The target was a DUF4160 domain-containing protein from Pseudomonadota, a member of a family named for a domain of unknown function. The binder was a nanobody, a single antibody domain that reaches its target mainly through three loops, CDR1, CDR2 and CDR3. Every structure and outcome described here was computed; nothing was measured, and whether any of these designs binds in reality is unknown. Residues are numbered sequentially along each chain shown.

Target sequence: MPKLYEYFGLIIMFYANEHEPVHVHGKIQDRESRAEIIVINGVVSEIRYTAVGGRAPLHLNEMHYFEEITRARADDIIAKWIDFFVLHKHITPERITRRLK

Starting nanobody sequence: QVQLVESGGGSVQAGGSLRLSCAASGSTDSRSVMGWYRQAPGKQRELVAAITRGMLTVYADFVKGRFTISRDNAKNTVYLQMNSLKPEDTAVYYCKASRYINIDDGTYETYWGQGTQVTVSS

Backbone model:
Amino acid sequence: MPKLYEYFGLIIMFYANEHEPVHVHGKIQDRESRAEIIVINGVVSEIRYTAVGGRAPLHLNEMHYFEEITRARADDIIAKWIDFFVLHKHITPERITRRLK
Amino acid sequence: QVQLVESGGGSVQAGGSLRLSCAASGSTDSRSVMGWYRQAPGKQRELVAAITRGMLTVYADFVKGRFTISRDNAKNTVYLQMNSLKPEDTAVYYCKASRYINIDDGTYETYWGQGTQVTVSS
């Protein structure tokens, strides 16, 4: 599974599913959430967060961090998704040490 | 097994238009990414445009809004509308379809068409 970011203990990554909408998972220990990035006419319009079946949900503070990175990097996530699933390029993870608020 | 059949290539004068088509036949995953690449003599094959089943598109920088990729999922057909053609667009254009077999080890399968020649004269 390609990692995209490490952000305050969260691992942000793609799963093995090319299905749209574009989605990423935020994981820490045994906890996990999914974000679906909705693109309309080439522009990010919405990010939807969902539970992952069989996984404990992110704690509240972890969910806030997940929302921060997905909002701040939505365009980059789309670009990386294209690079990986369309162009079959390797993704180099980025470690983010500053709060993205 | 997947077969890709391109059509619509040909010769035009600079400023002209062409519309390429690529029909996929055989067993295709509905999640397959499809696109167009081109190769001029002595150059490497390069991406022109690609489109997902959900209509997310990517274009090479040199396209500059002159080409439009589109897709009919019911027909498993991808199209490239090429407007404002320039002599530097002269190349063999290849249709590509691809998907991952195993995302964890990076194994993927790729299918290429035979190519269709596009020639743009000044």

The target site centered on a helical stretch, W81 to L87, rich in aromatic and aliphatic side chains. Around it lay the loop residues M1, A16, E18 to V22 and H88 to H90, with V39 on a neighboring strand. In the starting model, binder residue V33 in CDR1 rested on target V86, while T52, L56 and V58 in CDR2 covered target W81 and I82. In CDR3, Y100 and I103 met target F84 and F85, D104 hydrogen-bonded to the backbone of M1, and S98 and Y108 met H88. Each mutant below was built on the working design, the best version so far, and compared with it.

The first mutant carried two CDR2 substitutions, T52S and G54I. Checked in silico, it looked like a binder upgrade, and both changes entered the working design. S52 kept the contact with target W81 that T52 had made. G54 had only grazed target E20, whereas I54 lay against H19 and W81. A plausible reason is that isoleucine offered a nonpolar surface to the tryptophan where glycine had no side chain to offer, though the two substitutions were not separated.

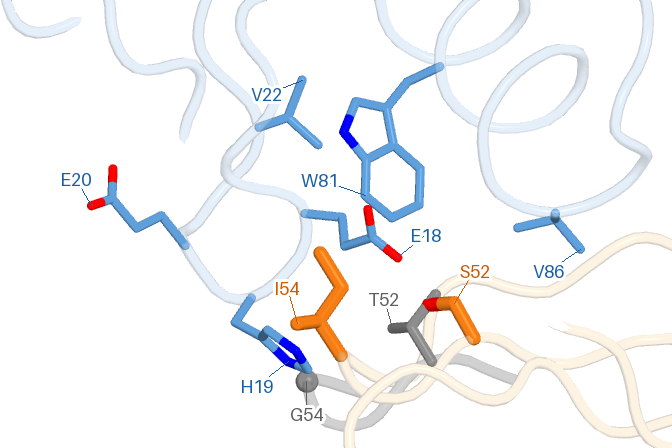
Binder substitutions T52S and G54I near target residues H19, E20 and W81, with the old side chains gray, the new ones orange and the target's residues blue. Dashes in these pictures mark polar contacts in a single prediction; a bond that most other predictions lack is treated as absent in the text.

The next mutant combined V33S in CDR1 with V58T in CDR2. The pair was predicted to make the nanobody bind the target better, and both were carried forward. V33 had packed against target V86; S33 stayed in contact and added a side-chain hydrogen bond to the V86 backbone. T58 still touched I82 but no longer L87. The new polar contact may have outweighed the lost nonpolar one, but the gain belongs to the pair.

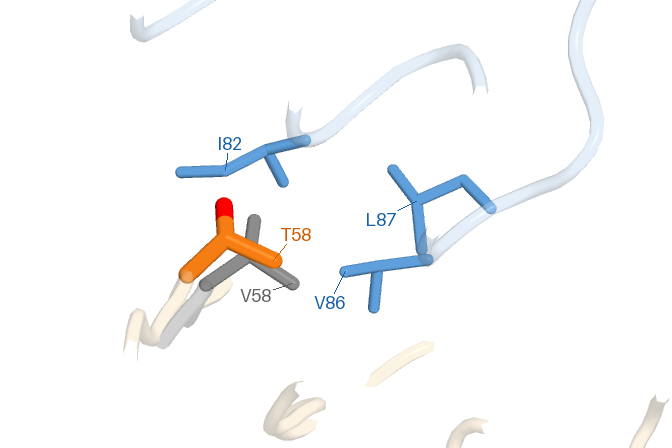
Binder substitution V58T beside target residues I82, V86 and L87.

S33N in CDR1 was then joined with I51P in CDR2. Scored computationally, this mutant was strongly detrimental, and the working design stood. S33 had been bonded to the V86 backbone, and I51 had lightly touched V86. The mutant's pose could not be predicted with confidence, so its contacts cannot be read. Proline restricts the backbone, which may have disturbed CDR2, but the larger asparagine could equally have contributed.

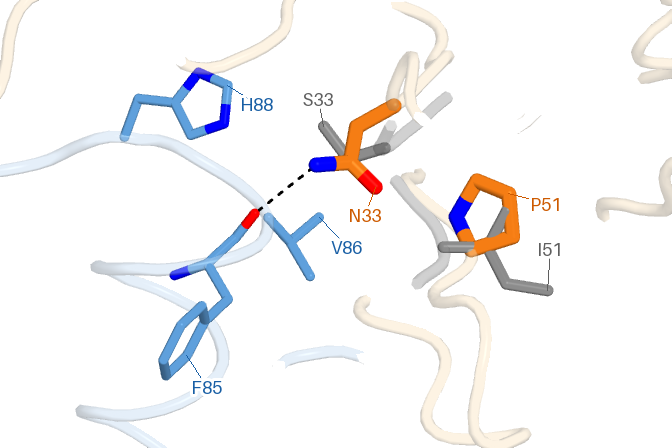
Binder substitutions S33N and I51P near target residues F85, V86 and H88.

Three substitutions followed together: A50V in CDR2, and R99K and Y100R in CDR3. The predicted interface was likely far worse than that of the working design, which was kept. Y100 had packed on target F84 and H88 and hydrogen-bonded to the F84 backbone; A50 and R99 had made only slight contacts. No reliable model of the new contacts emerged. Replacing an aromatic ring with a charged chain beside a phenylalanine is a likely cost, though not one isolated here.

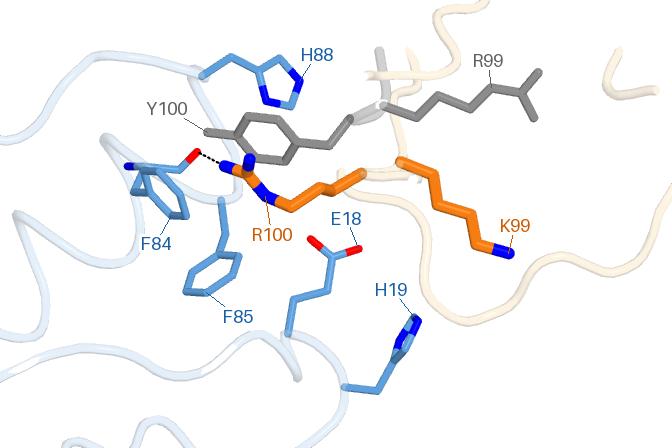
Binder substitutions R99K and Y100R near target residues F84, F85 and H88.

S30H in CDR1 and R53L in CDR2 were tried next. Checked in silico, the mutant looked like a wash, and neither change was retained. S30 had made no lasting contact, and H30 only skimmed target H19. R53 had lightly touched the acidic E18; L53 packed on H19 instead. The modest contacts on both sides of the exchange fit a neutral prediction.

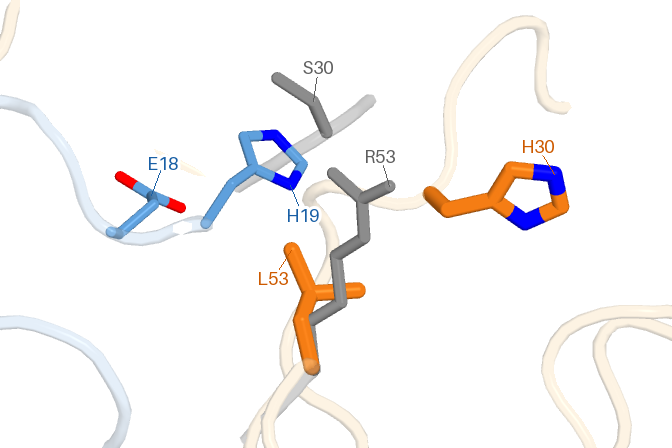
Binder substitutions S30H and R53L near target residues E18 and H19.

S30H returned with two CDR2 substitutions, S52I and I54V. The combination was predicted to make the nanobody bind the target far worse, and it was dropped. S52 and I54 had both rested on target W81. The mutant's placement was too uncertain to show what replaced those contacts. Since S30H had been part of a neutral pair, the CDR2 changes are the likelier source of trouble, but the model does not say which.

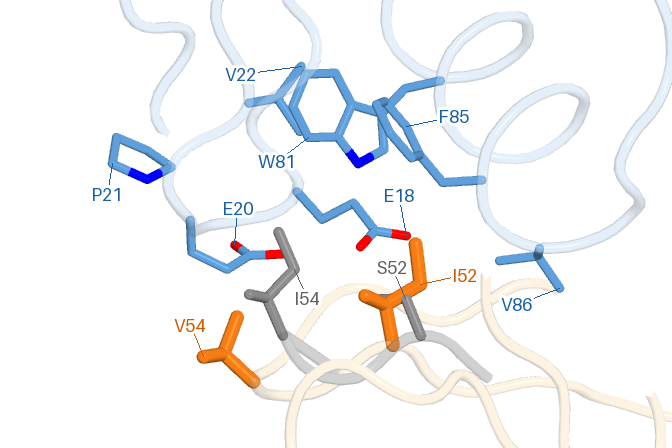
Binder substitutions S52I and I54V around target residue W81, with F85 and V86 nearby.

In CDR3, R99N was paired with Y100L. Scored computationally, the mutant was detrimental, and the working design was unchanged. R99 had only grazed target H88, and N99 made no stable contact. Y100 had held F84 and H88 and bonded to the F84 backbone; L100 packed on F85 alone. Leucine is nonpolar but has neither a ring nor a hydroxyl group, which probably explains part of the loss.

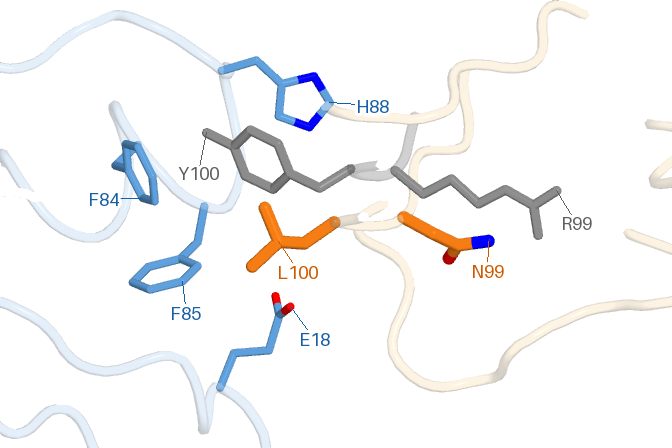
Binder substitutions R99N and Y100L near target residues F84, F85 and H88.

Two CDR2 substitutions, A50V and I54V, came next. The predicted interface was likely worse than that of the working design, and neither was adopted. Yet V50 packed on target V86 and L87, which A50 had only brushed, and V54 kept W81 while adding H19. The listed contacts therefore do not explain the decline. Valine's different bulk may have fitted less well at one or both positions, but that remains a guess.

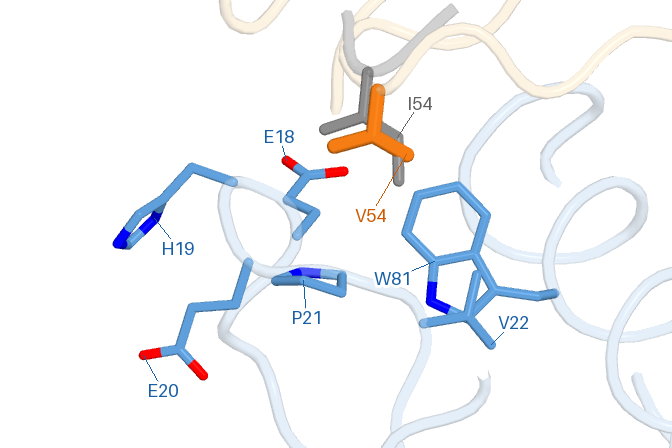
Binder substitution I54V near target residues H19 and W81.

The following mutant joined S30G in CDR1, S52N in CDR2 and Y100L in CDR3. Checked in silico, it looked like a wash, so the working design remained. L100 lost the tyrosine's contacts with target F84 and H88, and S33, I54 and L56 each gave up packing. In exchange, N52 hydrogen-bonded to the F85 backbone and packed on V86, while binder R31 formed a salt bridge with E18 and reached A16. These new polar contacts may have offset the losses.

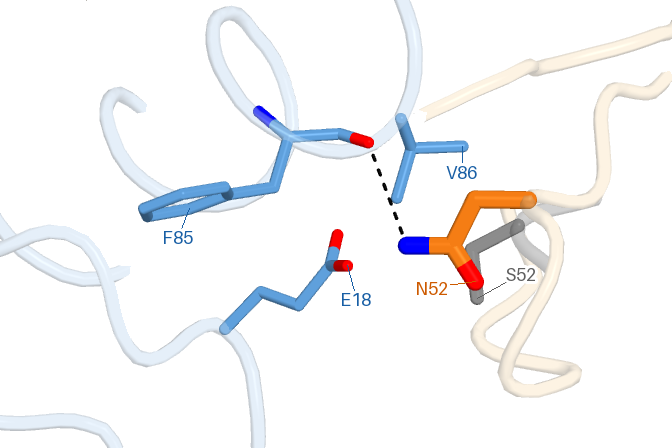
Binder substitution S52N near target residues F85 and V86, with the old binder laid onto the new pose.

T57A in CDR2 was combined with D104E and G106R in CDR3. This mutant was predicted to bind the target better, and all three substitutions joined the working design. A57, like T57, barely met target I82. E104 packed on M1 and hydrogen-bonded to its backbone, where D104 had only grazed it. R106 lay on F84 and H90, where G106 had made no stable contact. Longer side chains probably helped CDR3 reach the target, though no single substitution can claim the gain.

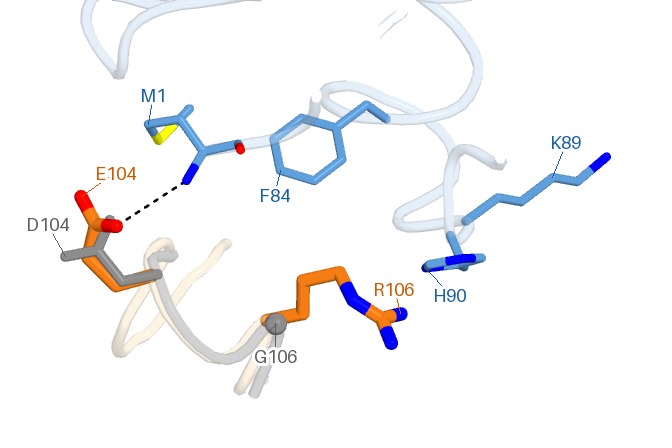
Binder substitutions D104E and G106R near target residues M1, F84 and H90.

S33R in CDR1 was then paired with I103R in CDR3. Scored computationally, the mutant was severely detrimental, and it was set aside. Both arginines formed salt bridges with target E18; R33 also bonded to the F85 backbone, and R103 to H19. But I103 had packed on M1, A16, F84 and F85, and that nonpolar contact vanished, along with the bond from E104 to M1. The new charged contacts apparently did not repay the loss.

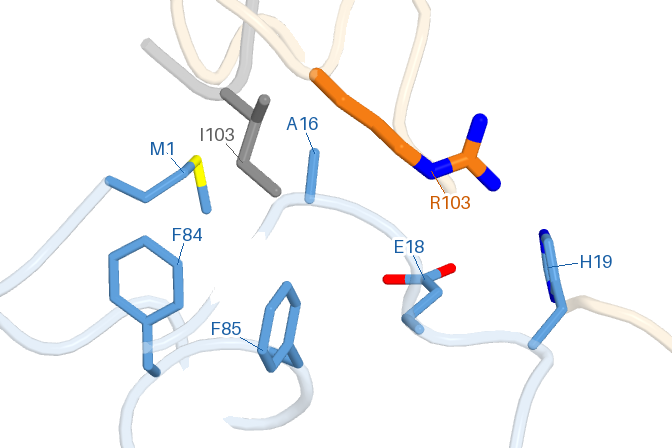
Binder substitution I103R near target residues A16, E18, H19, F84 and F85.

S30P in CDR1 and R53Y in CDR2 formed the next mutant. Its predicted interface was likely equal to that of the working design, so neither change was carried forward. Position 30 made no stable contact before or after. R53, which by now packed on target H19, gave way to a tyrosine that did the same. With the contacts preserved, a neutral prediction is unsurprising.

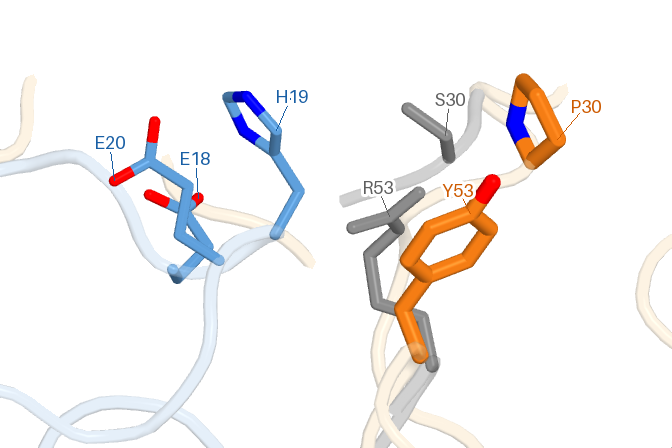
Binder substitutions S30P and R53Y near target residues E18, H19 and E20.

T58A in CDR2 was tested with Y100L in CDR3. Checked in silico, the mutant looked like a binder downgrade, and the working design held. A58 moved from target I82 to L87. L100 kept F85 but lost F84, H88 and the backbone bond. S33 also lost its contacts with V86, and a new bond from Y108 to the F84 backbone did not make up the difference. Losing tyrosine's mixed aromatic and polar character is a likely contributor.

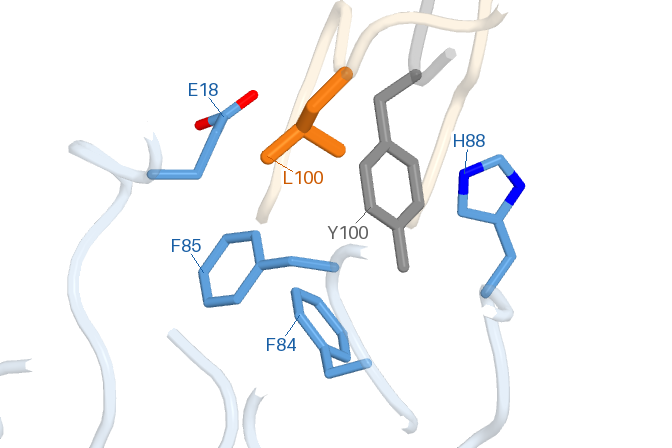
Binder substitution Y100L near target residues F84, F85 and H88.

S33L, R53G and I103F were introduced together, in CDR1, CDR2 and CDR3 respectively. They were predicted to make the nanobody bind the target far worse, and none was kept. The working design had used S33 at the V86 backbone, R53 on H19, and I103 on M1, A16, F84 and F85. No trustworthy pose showed what became of these contacts. Leucine cannot supply serine's side-chain hydrogen bond, one possible cause among three changes.

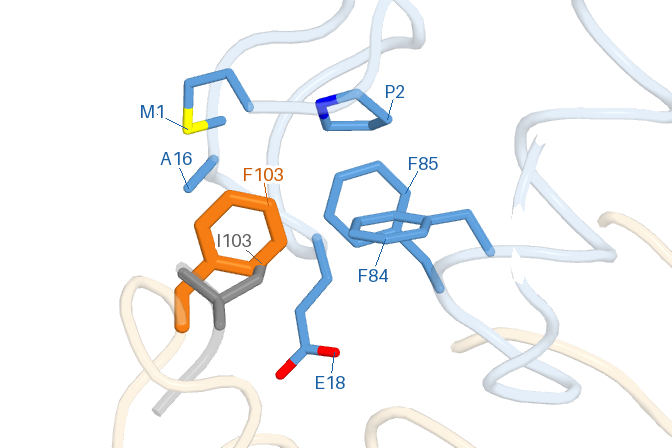
Binder substitution I103F near target residues M1, A16, F84 and F85.

L56P in CDR2 was joined by R99T and Y100L in CDR3. Scored computationally, this mutant was heavily detrimental and was rejected. L56 had packed on target V39, W81 and I82, and Y100 on F84, F85 and H88; R99 had merely brushed H88. The prediction gave no dependable view of the replacements. Proline has less nonpolar side chain than leucine and a stiffer backbone, so it may have hurt, alongside the loss of tyrosine.

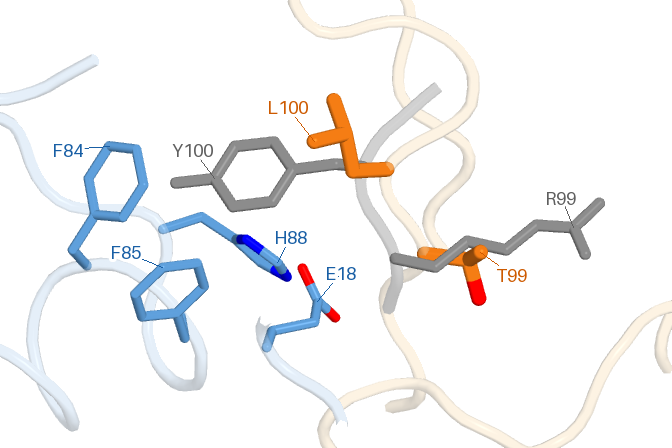
Binder substitutions R99T and Y100L near target residues F84, F85 and H88, with the mutant laid onto the earlier design's pose.

R53K in CDR2 was combined with S98N and I103L in CDR3. The predicted interface was likely far worse than that of the working design, which stayed in place. K53 lost target H19, L103 lost F84, and E104 lost its bond to M1. However, N98 kept the hydrogen bond to H88 and packed on it too, and R106 gained a bond to the K89 backbone. These mixed changes do not account for so large a predicted drop.

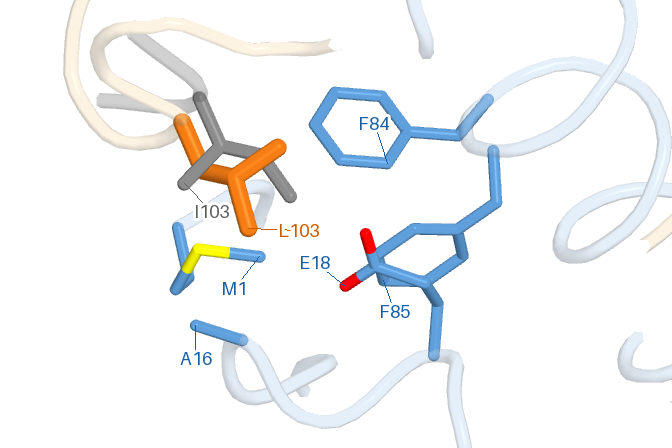
Binder substitution I103L near target residues M1, A16, F84 and F85.

I103F and Y108M, both in CDR3, made up another mutant. Checked in silico, it looked like a binder downgrade, and the working design was retained. F103 kept target A16, F84 and F85 but traded M1 for E18; M108 still packed on H88, while L56 lost V39. Phenylalanine's bulkier ring may have suited the isoleucine's place poorly, although Y108M could also have contributed.

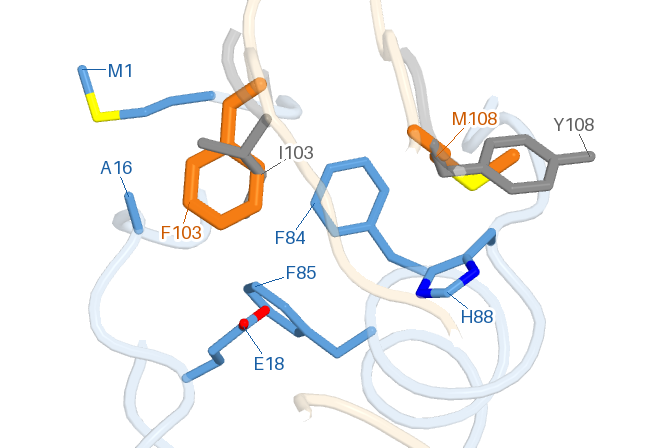
Binder substitutions I103F and Y108M near target residues M1, A16, E18, F84, F85 and H88.

The working design that remained was the overall best, predicted to be far better than the starting nanobody. It carried V33S, T52S, G54I, T57A, V58T, D104E and G106R, and its modelled interface was held with moderate confidence.

Final nanobody sequence: QVQLVESGGGSVQAGGSLRLSCAASGSTDSRSSMGWYRQAPGKQRELVAAISRIMLATYADFVKGRFTISRDNAKNTVYLQMNSLKPEDTAVYYCKASRYINIEDRTYETYWGQGTQVTVSS

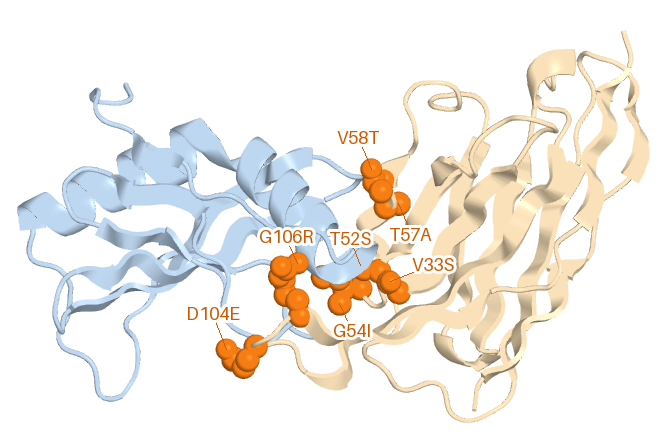
The whole final complex, with the target pale blue, the binder pale orange and the side chains that differ from the start shown as orange spheres.

The predictions favor a binder that covers the nonpolar helix and also satisfies exposed backbone at its edges. In CDR3, position 100 appears to want tyrosine, which combined ring packing on target F84, F85 and H88 with a hydrogen bond to the F84 backbone. Leucine there appeared in mutants ranging from neutral to far worse, and arginine in one far worse, always with other changes. Position 103 appears to want isoleucine against M1, A16, F84 and F85; mutants with arginine, phenylalanine or leucine there all fell, though never with that change alone.

At the CDR3 edge, glutamate at 104 and arginine at 106 are favored as part of a successful group, reaching M1 and F84 with H90. In CDR1, a small polar serine at 33 suited the V86 backbone, while mutants with asparagine, arginine or leucine there did far worse in combination. In CDR2, serine at 52, isoleucine at 54 and leucine at 56 together covered W81, with L56 extending to V39 and I82. Valine at 54 and proline at 56 occurred only in weaker mutants, so both are best avoided until tested alone.

Positions 30 and 53 look more forgiving: histidine, glycine and proline at 30, and leucine and tyrosine at 53, all appeared in neutral mutants. The broad caution is against giving up nonpolar contact with the helix for new charge near E18, a trade that the predictions did not reward when arginine replaced both S33 and I103.